Student: The target is a DUF4440 domain-containing protein, with this sequence: MDATAGIHEGNEKFKRAVREADSATPPSLYTRDGKILPPNADAVSGSDSIADFWESFFELGITEARPVTQEVIPMGEYALEVGEFSVFSKDDLVDRGKIMVLWKKEDGVWKMHRDTWNSSVPLPEP

The starting binder is a nanobody, numbered sequentially along its chain: QVQLQESGGGLVQPGGSLRLSCAASGDTFFKNVAGWYRQAPGHQRELVAVKKLFFGENYTESVKGRFTISRDNARKMVYLQMNSLKPEDTAVYYCNAVKYSEDDGEIEEYDYWGQGTQVTVSS

Predicted complex (target, then binder):
Amino acid sequence: MDATAGIHEGNEKFKRAVREADSATPPSLYTRDGKILPPNADAVSGSDSIADFWESFFELGITEARPVTQEVIPMGEYALEVGEFSVFSKDDLVDRGKIMVLWKKEDGVWKMHRDTWNSSVPLPEP
Amino acid sequence: QVQLQESGGGLVQPGGSLRLSCAASGDTFFKNVAGWYRQAPGHQRELVAVKKLFFGENYTESVKGRFTISRDNARKMVYLQMNSLKPEDTAVYYCNAVKYSEDDGEIEEYDYWGQGTQVTVSS
Repeated sequence: MDATAGIHEGNEKFKRAVREADSATPPSLYTRDGKILPPNADAVSGSDSIADFWESFFELGITEARPVTQEVIPMGEYALEVGEFSVFSKDDLVDRGKIMVLWKKEDGVWKMHRDTWNSSVPLPEP
Repeated sequence: QVQLQESGGGLVQPGGSLRLSCAASGDTFFKNVAGWYRQAPGHQRELVAVKKLFFGENYTESVKGRFTISRDNARKMVYLQMNSLKPEDTAVYYCNAVKYSEDDGEIEEYDYWGQGTQVTVSS
């Protein structure tokens, strides 16, 4: 499976996990030494910590994530995805921004190796 | 409809502490940004502290190191811990929640406000 198709499959699995508030599946979408690199927070690694991260995300009432891939740069067993995301609580936009995700083919499956994003919604200034 | 209700205001001596609370009804509280603003007589309402749902917070310079914003999303509460209070902190404090929506690629912003709670730091 080429990187673009593998990334699409991975993103569809993640979208479903968010819709179902499923914190148990997301660790399997990351490589064994995969990391979440969220804005304004420490990196998250390890299956239990990744599950806890997404569980706290779902507990906040998030019901949908919409990643939109704009670019895939394949590099052998790795691929770089650049794109955008939006996140919703029911019909309300909670956040939107940009993603840059390094994917890695692990055991024949494309998985997130370094998962990073940042918001395009400004934080109010004094 | 979103309703915000502040509590915890009162009279305190300089150097004292207060903890303001804001209770939200509905889903507004976990939509994006929660904040505290204040307005002294004869002044415009000014930002005190803001906190995003997930990541990031900001404070006006005059309260940094003294005030702390926090959230309890399960209880739909936002708090402002105010330490080392000064007479210039005297104001009505307003809870704010911001909701964003997207329409044809444009972000629309909606603000919700509480009625305010008076904080008075006596000289």

Tutor: All the structures and effects on binding here are computed predictions, presumably sensible guesses, and none is a measurement.

Student: What does Val50Met do in the binder's CDR2?

Tutor: The calculation strongly disfavors it, so the starting design remains the current lead. Val50 rests against the target's Leu123 and Pro124, in a loop near its C-terminus, whereas the mutant cannot be placed reliably. The longer methionine may not fit where the compact valine does.

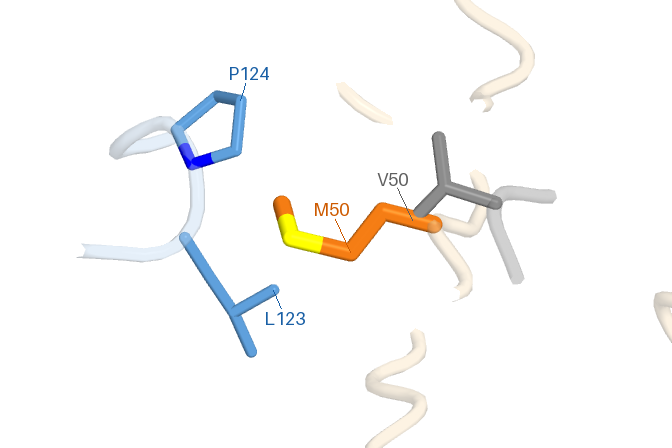
Val50Met is shown with the old side chain in gray, the new one in orange, and target Leu123 and Pro124 in blue. Dashes in these pictures mark polar contacts in a single prediction; the text follows the consensus of the predictions, so the two can differ.

Student: What about Lys52Tyr with Leu53Met, also in CDR2?

Tutor: That pair is strongly disfavored too. In the lead, Lys52 hydrogen-bonds to target Ser119 and the backbone of Val121 and lies along Leu123, while binder Leu53 meets target Leu60. The mutant has no trustworthy binding arrangement. Losing the lysine's bonds is a plausible cause, but the changes cannot be separated.

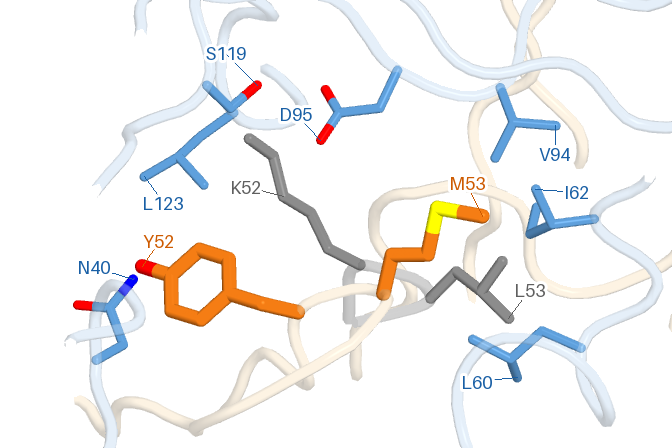
Lys52Tyr and Leu53Met appear with target residues including Leu60, Ser119 and Leu123.

Student: How do Leu53Ile, Asn58Asp and Ile107Ser fare together?

Tutor: They are heavily disfavored, and the predicted complex becomes uncertain. Binder Ile107, in CDR3, has no stable contact in the lead, but Asn58 touches target Leu123 and hydrogen-bonds to Glu125 and the backbone of Pro124. Aspartate lacks the amide donor and could repel Glu125, though the other changes may contribute.

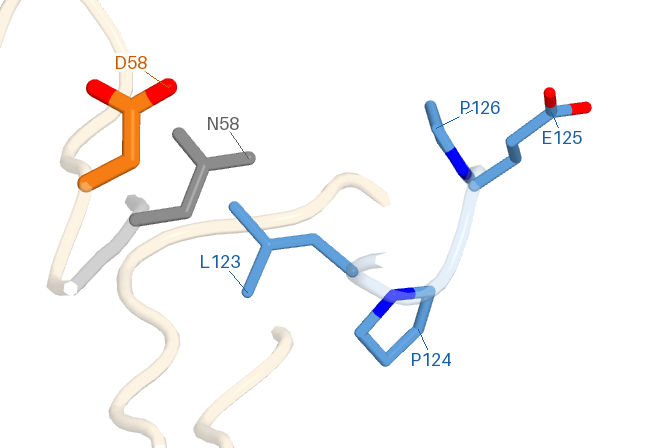
Asn58Asp is drawn beside target Leu123, Pro124, Glu125 and Pro126.

Student: And Lys52Pro with Phe55Leu?

Tutor: Again the calculation strongly disfavors the mutant and finds no dependable placement. Proline removes the lysine's bonding group and constrains the backbone. Leucine shrinks binder Phe55, which covers the target loop from Pro38 to Ala41. Either change could be responsible.

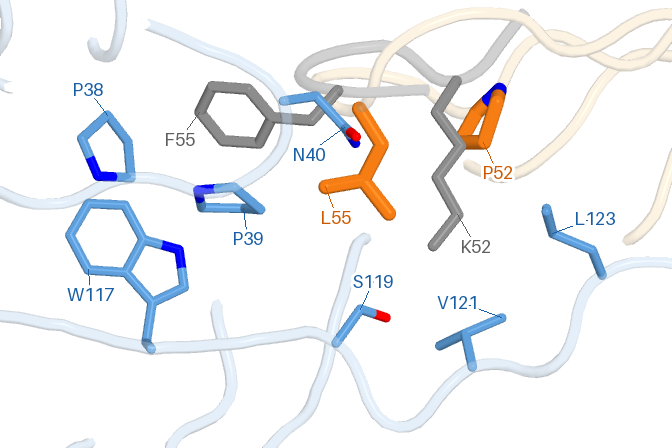
Phe55Leu and Lys52Pro appear with target residues including Pro38, Pro39, Ser119 and Val121.

Student: What happens with Lys31Ser in CDR1?

Tutor: The calculation is indifferent, and the lead stays. Lys31 has a hydrogen bond to target Ser89 and a salt bridge to Asp92. Serine keeps neither, while binder Leu53 gains contact with target Val94. Those polar interactions may be worth little because water competes for them.

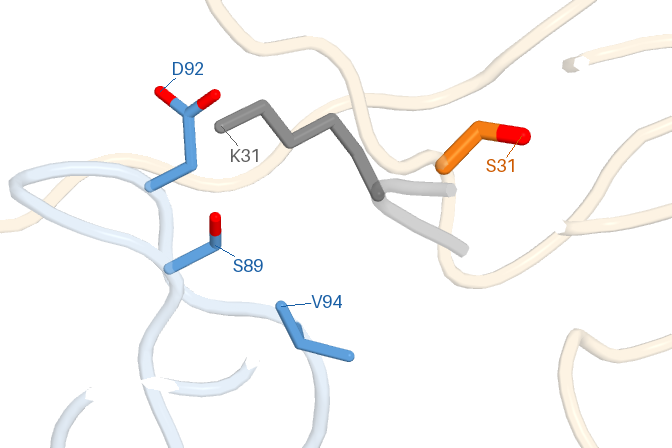
Lys31Ser is shown near target Ser89, Asp92 and Val94.

Student: What about Phe54Leu in CDR2?

Tutor: It is favored and becomes the current lead. Phe54 sits against target Phe57, Leu60, Ile62 and Val94, a hydrophobic patch where a helix meets a strand. Leucine keeps all but Leu60, and neighboring binder Phe55 trades target Asn40 for Phe57. Perhaps the smaller side chain lets both binder residues settle more comfortably.

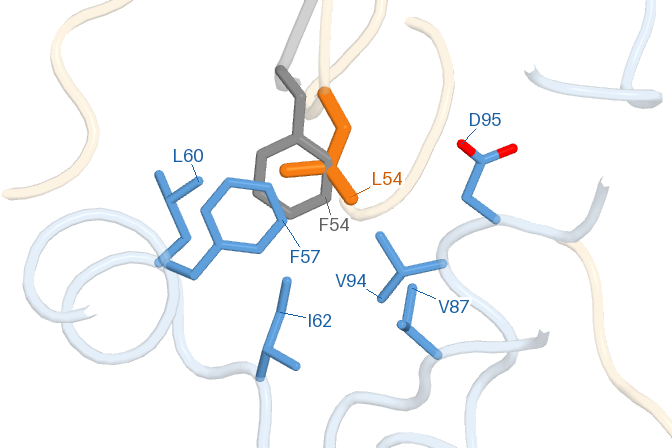
Phe54Leu appears among target residues including Phe57, Leu60, Ile62 and Val94.

Student: How does Ser101Thr in CDR3 compare with that lead?

Tutor: It comes out about even and is not kept. Serine only brushes target Asp92 and Leu93, and threonine makes no lasting contact. Binder Lys52 gains packing against target Val121, with no evident benefit.

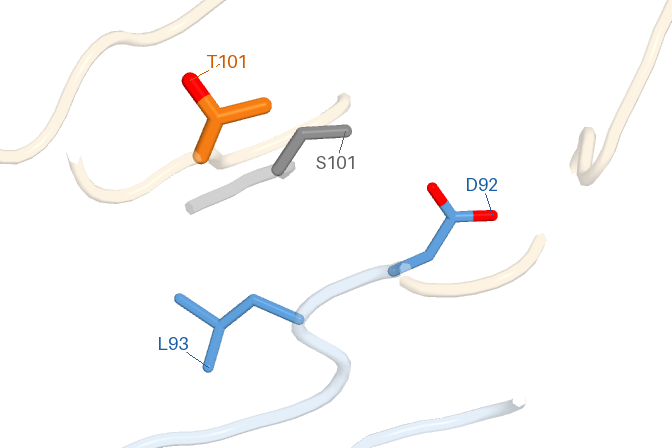
Ser101Thr is drawn with target Asp92 and Leu93.

Student: What of Asp27Asn with Leu54Ser?

Tutor: This mutant is strongly disfavored, with no reliable complex predicted. Binder Asp27, in CDR1, has no persistent contact in the current lead, so suspicion falls on Leu54Ser. A small polar serine would cover target Phe57, Ile62 and Val94 poorly, although that change is not tested alone.

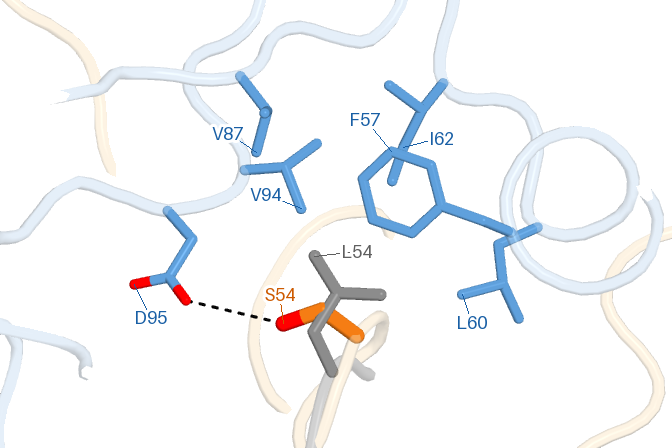
Leu54Ser is shown with target residues including Phe57, Ile62 and Val94.

Student: What does Lys52Ala do by itself?

Tutor: The calculation disfavors it. Alanine loses the hydrogen bonds to target Ser119 and Val121 and only grazes Leu123. Nearby, binder Val33 shifts from target Pro124 to Leu123, binder Leu53 loses target Leu60, and binder Phe55 loses target Phe57. This suggests that the lysine's reach and donor group help position the surrounding interface.

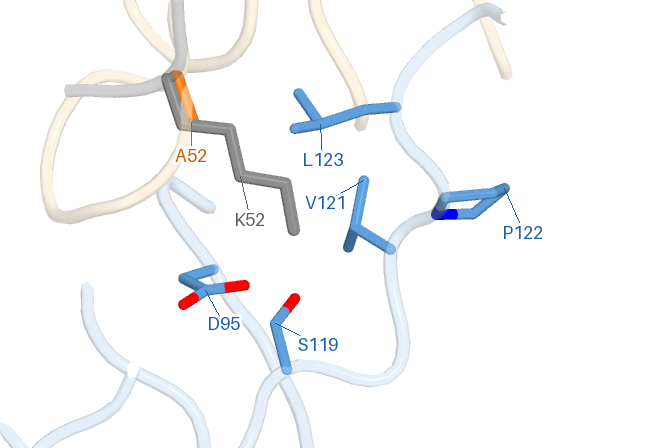
Lys52Ala appears with target residues including Ser119, Val121 and Leu123.

Student: And Glu102Leu in CDR3?

Tutor: It is neither favored nor disfavored, so the lead stands. Glutamate forms a salt bridge with target Arg66 and leans on Phe88, whereas leucine only skims target Phe88, Leu93 and Arg96. That salt bridge seems dispensable.

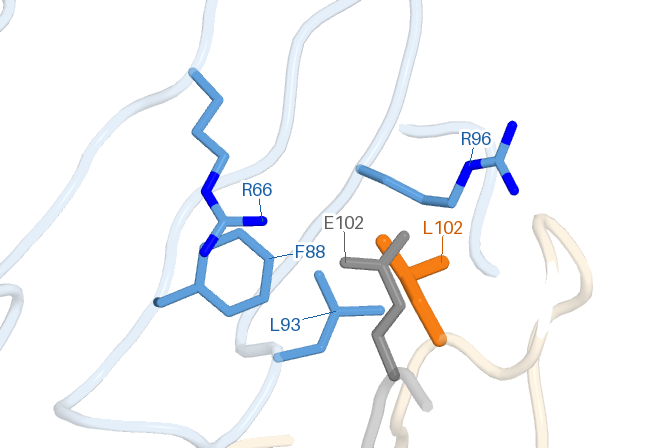
Glu102Leu is drawn with target Arg66, Phe88, Leu93 and Arg96.

Student: Suppose the binder takes Lys31Val, Lys52Met and Glu57Leu?

Tutor: The combination is disfavored. Val31 gives up target Ser89 and Asp92, while binder position 57 stays at the fringe of target Leu123. Met52 lies against target Val121 and Leu123 but lacks the lysine's hydrogen bonds. Since Lys31Ser is neutral, those missing bonds at position 52 are the likelier cause.

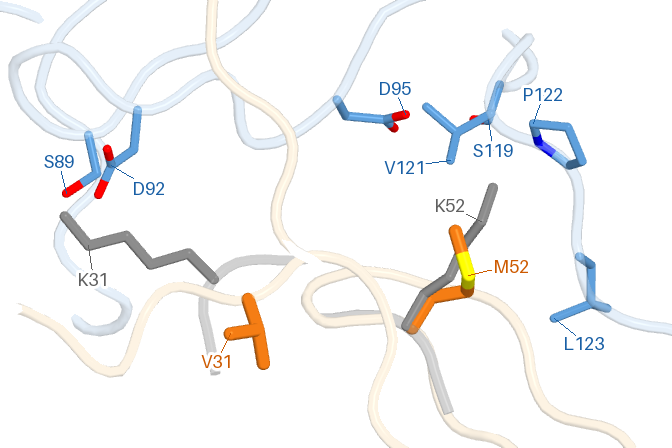
Lys52Met and Lys31Val appear with target residues including Ser89, Asp92, Ser119 and Val121.

Student: What about Asn32Ala, Lys52Arg and Lys99Arg?

Tutor: The calculation rates them level with the lead, which is retained. Arg52 preserves the hydrogen bonds to target Ser119 and Val121, and Arg99 in CDR3 preserves a salt bridge to target Asp92. Ala32 in CDR1 swaps a hydrogen bond to the backbone of target Val94 for nonpolar contact. Binder Lys31 loses target Ser89, and binder Val33 loses target Pro124. The result fits a preference for a long, positive donor at position 52.

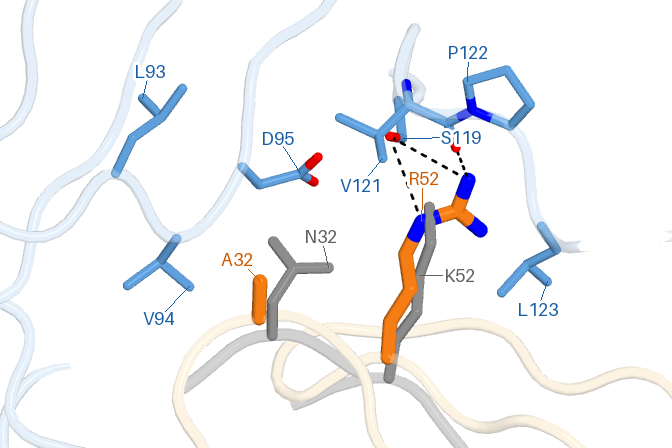
Lys52Arg and Asn32Ala are shown with target residues including Val94, Ser119 and Val121.

Student: How about Leu53Val, Phe55Tyr and Tyr59Gly?

Tutor: They are strongly disfavored, leaving no credible binding arrangement. In the lead, Leu53 touches target Leu60 and Val94, and Phe55 nestles among target Pro38, Pro39, Phe53, Phe57 and Trp117. A tyrosine hydroxyl may suit that nonpolar site poorly. Binder Tyr59 hardly reaches target Pro126, but glycine could loosen the nanobody itself, so the cause is unresolved.

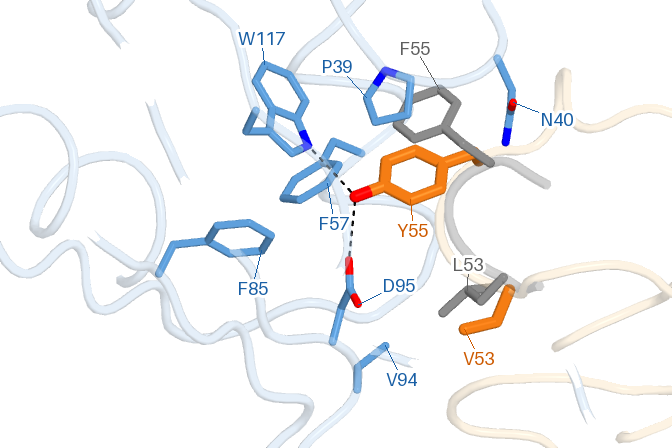
Phe55Tyr and Leu53Val appear with target residues including Pro39, Phe57, Val94 and Trp117.

Student: What do Lys99Arg, Tyr100Leu and Glu102Leu do in CDR3?

Tutor: The calculation favors them, and all three enter the current lead. Arg99 keeps the salt bridge to target Asp92. Leu100 keeps the packing and backbone-to-backbone hydrogen bond with target Leu93 but drops Val121. Leu102 touches target Phe88 without the salt bridge to Arg66. Leucines suit those nonpolar strand residues, yet the contacts are only kept or lost and do not explain the gain.

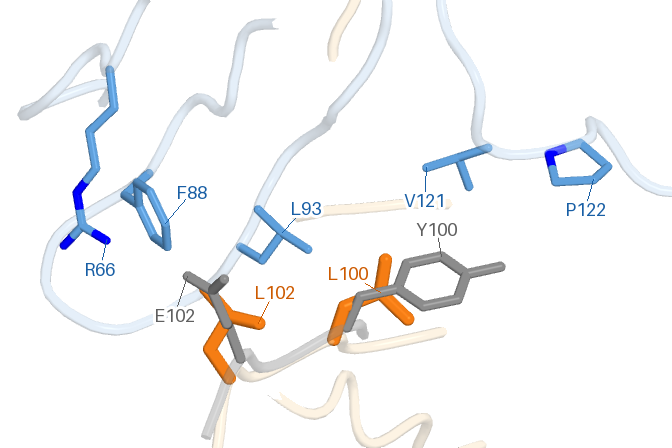
Tyr100Leu and Glu102Leu are drawn with target residues including Arg66, Phe88, Leu93 and Val121.

Student: And Phe29His, Asn32Ala and Ser101Thr?

Tutor: This set is favored as well and becomes the current lead. Binder position 29 has no stable contact before or after, and position 101 remains marginal near target Leu93. Ala32 again replaces a hydrogen bond with nonpolar contact at target Val94, and binder Lys52 gains packing against target Val121. That packing might help, but Ala32 and Thr101 each appear in earlier neutral mutants, so no single change earns the credit.

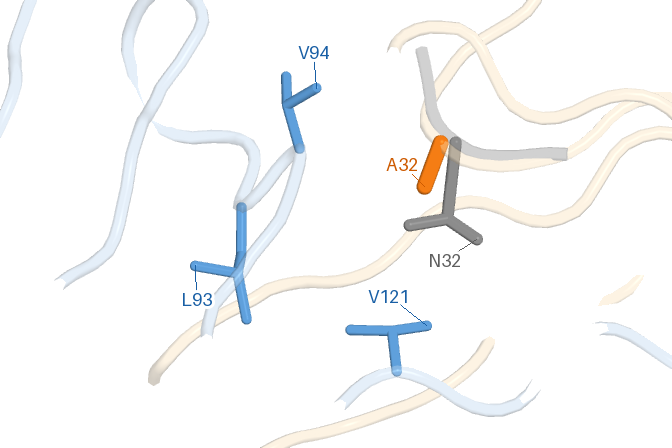
Asn32Ala is shown beside target Leu93, Val94 and Val121.

Student: What happens with Lys52Phe, Gly56Trp and Asn58Leu?

Tutor: The calculation disfavors them by a wide margin. Phe52 touches target Val121 and Leu123 without the lysine's hydrogen bonds, Leu58 loses the bond to the backbone of target Pro124, and Trp56 reaches target Asn40. The binder also shifts: its Leu47 leaves the target's Pro124 to Pro126 stretch, which its Tyr37 and Val98 now meet. Added bulk apparently cannot replace the lost polar contacts.

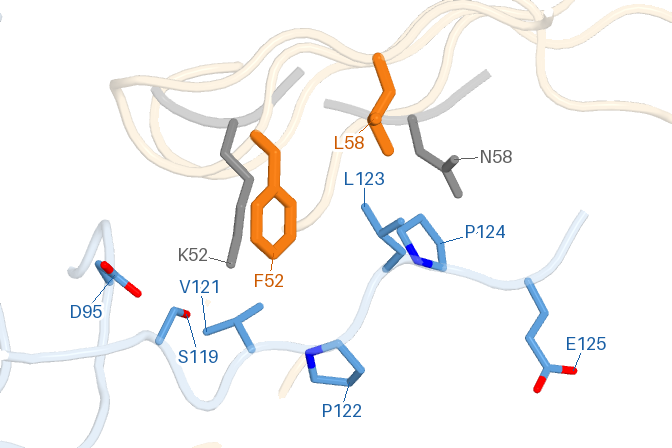
Lys52Phe and Asn58Leu appear with target residues including Ser119, Val121, Leu123 and Pro124.

Student: What about Val33Ile in CDR1 with Leu53Ala?

Tutor: The pair is favored and carried into the current lead. Ile33 keeps the contact with target Pro124, while Ala53 largely withdraws from target Val94. Binder Phe30 now settles against target Val94 and Asp92, and its backbone hydrogen-bonds to that aspartate. Meanwhile binder Asn58 loses its bond to target Pro124, and binder Arg99 loses packing against target Asp92. The smaller alanine may make room for Phe30, though Ile33 could also matter.

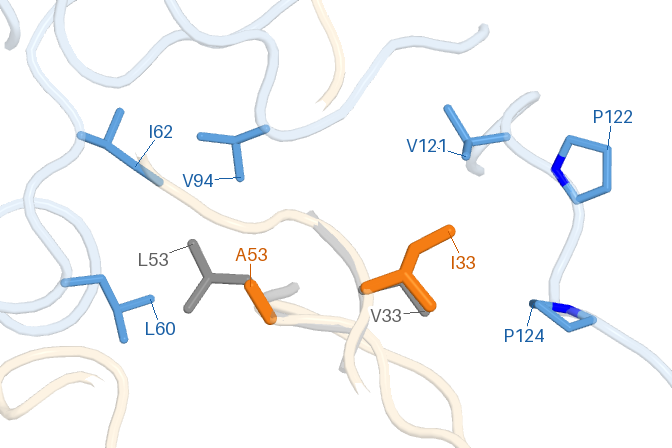
Leu53Ala and Val33Ile are drawn with target residues including Leu60, Val94 and Pro124.

Student: How do Phe30Leu, Gly56His and Thr101His fare?

Tutor: They are disfavored, and the lead is unchanged. Leu30 keeps target Val94 and adds Leu60, but loses Ser89 and Asp92, including the hydrogen bond. His56 meets target Pro39, and His101 bonds to the backbone of target Asp91. The backbone of binder Phe55 also bonds to target Asn40, and binder Arg99 regains packing against target Asp92. Losing the Phe30 ring may outweigh these additions, but the histidines could carry their own costs.

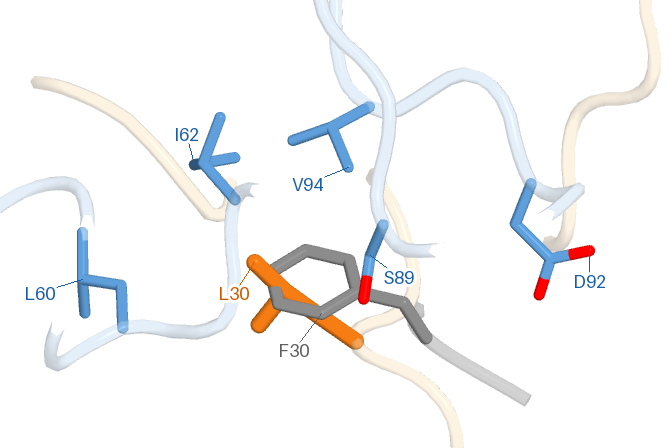
Phe30Leu appears with target residues including Leu60, Ser89, Asp92 and Val94.

Student: Which design comes out best overall?

Tutor: It carries Phe29His, Asn32Ala, Val33Ile, Leu53Ala, Phe54Leu, Lys99Arg, Tyr100Leu, Ser101Thr and Glu102Leu. The calculation strongly favors it over the start and predicts its interface with confidence.

Its sequence is: QVQLQESGGGLVQPGGSLRLSCAASGDTHFKAIAGWYRQAPGHQRELVAVKKALFGENYTESVKGRFTISRDNARKMVYLQMNSLKPEDTAVYYCNAVRLTLDDGEIEEYDYWGQGTQVTVSS

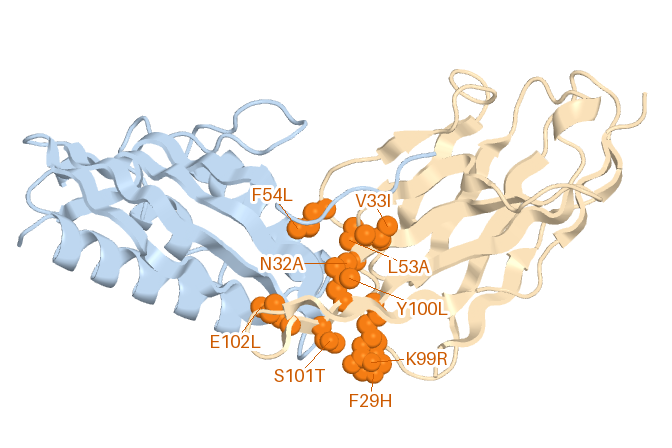
The whole final complex shows the target in pale blue and the binder in pale orange, with side chains that differ from the start as orange spheres.

Student: So what does this target want from a binder?

Tutor: The predictions favor well-fitted nonpolar contacts around a polar anchor at binder position 52. Lysine there reaches target Ser119 and the backbone of Val121, and arginine appears tolerated. Every mutant with another residue there is disfavored, although only alanine is tested alone.

Elsewhere in CDR2, they favor a compact Val50 against target Leu123 and Pro124, Leu54 on target Phe57, Ile62 and Val94, and Phe55 among target Pro38, Pro39, Phe53 and Phe57. Around target Val94, the preferred binder combination is an aromatic Phe30 with small Ala32 and Ala53. Binder Ile33, Leu47 and Thr60 meet the prolines of the target's tail.

In CDR3, the favored design has a positive residue at 99 for target Asp92, a backbone hydrogen bond from position 100 to target Leu93, and nonpolar Leu100, Leu102 and Ile107 over target Leu93 and Phe88. The salt bridges from binder positions 31 and 102 appear optional.

The predictions argue against methionine at binder position 50 and against losing the donor at 52. With less certainty, because those changes come in groups, they also discourage a small polar residue at 54 and replacing Phe30, Phe55, Gly56 or Asn58.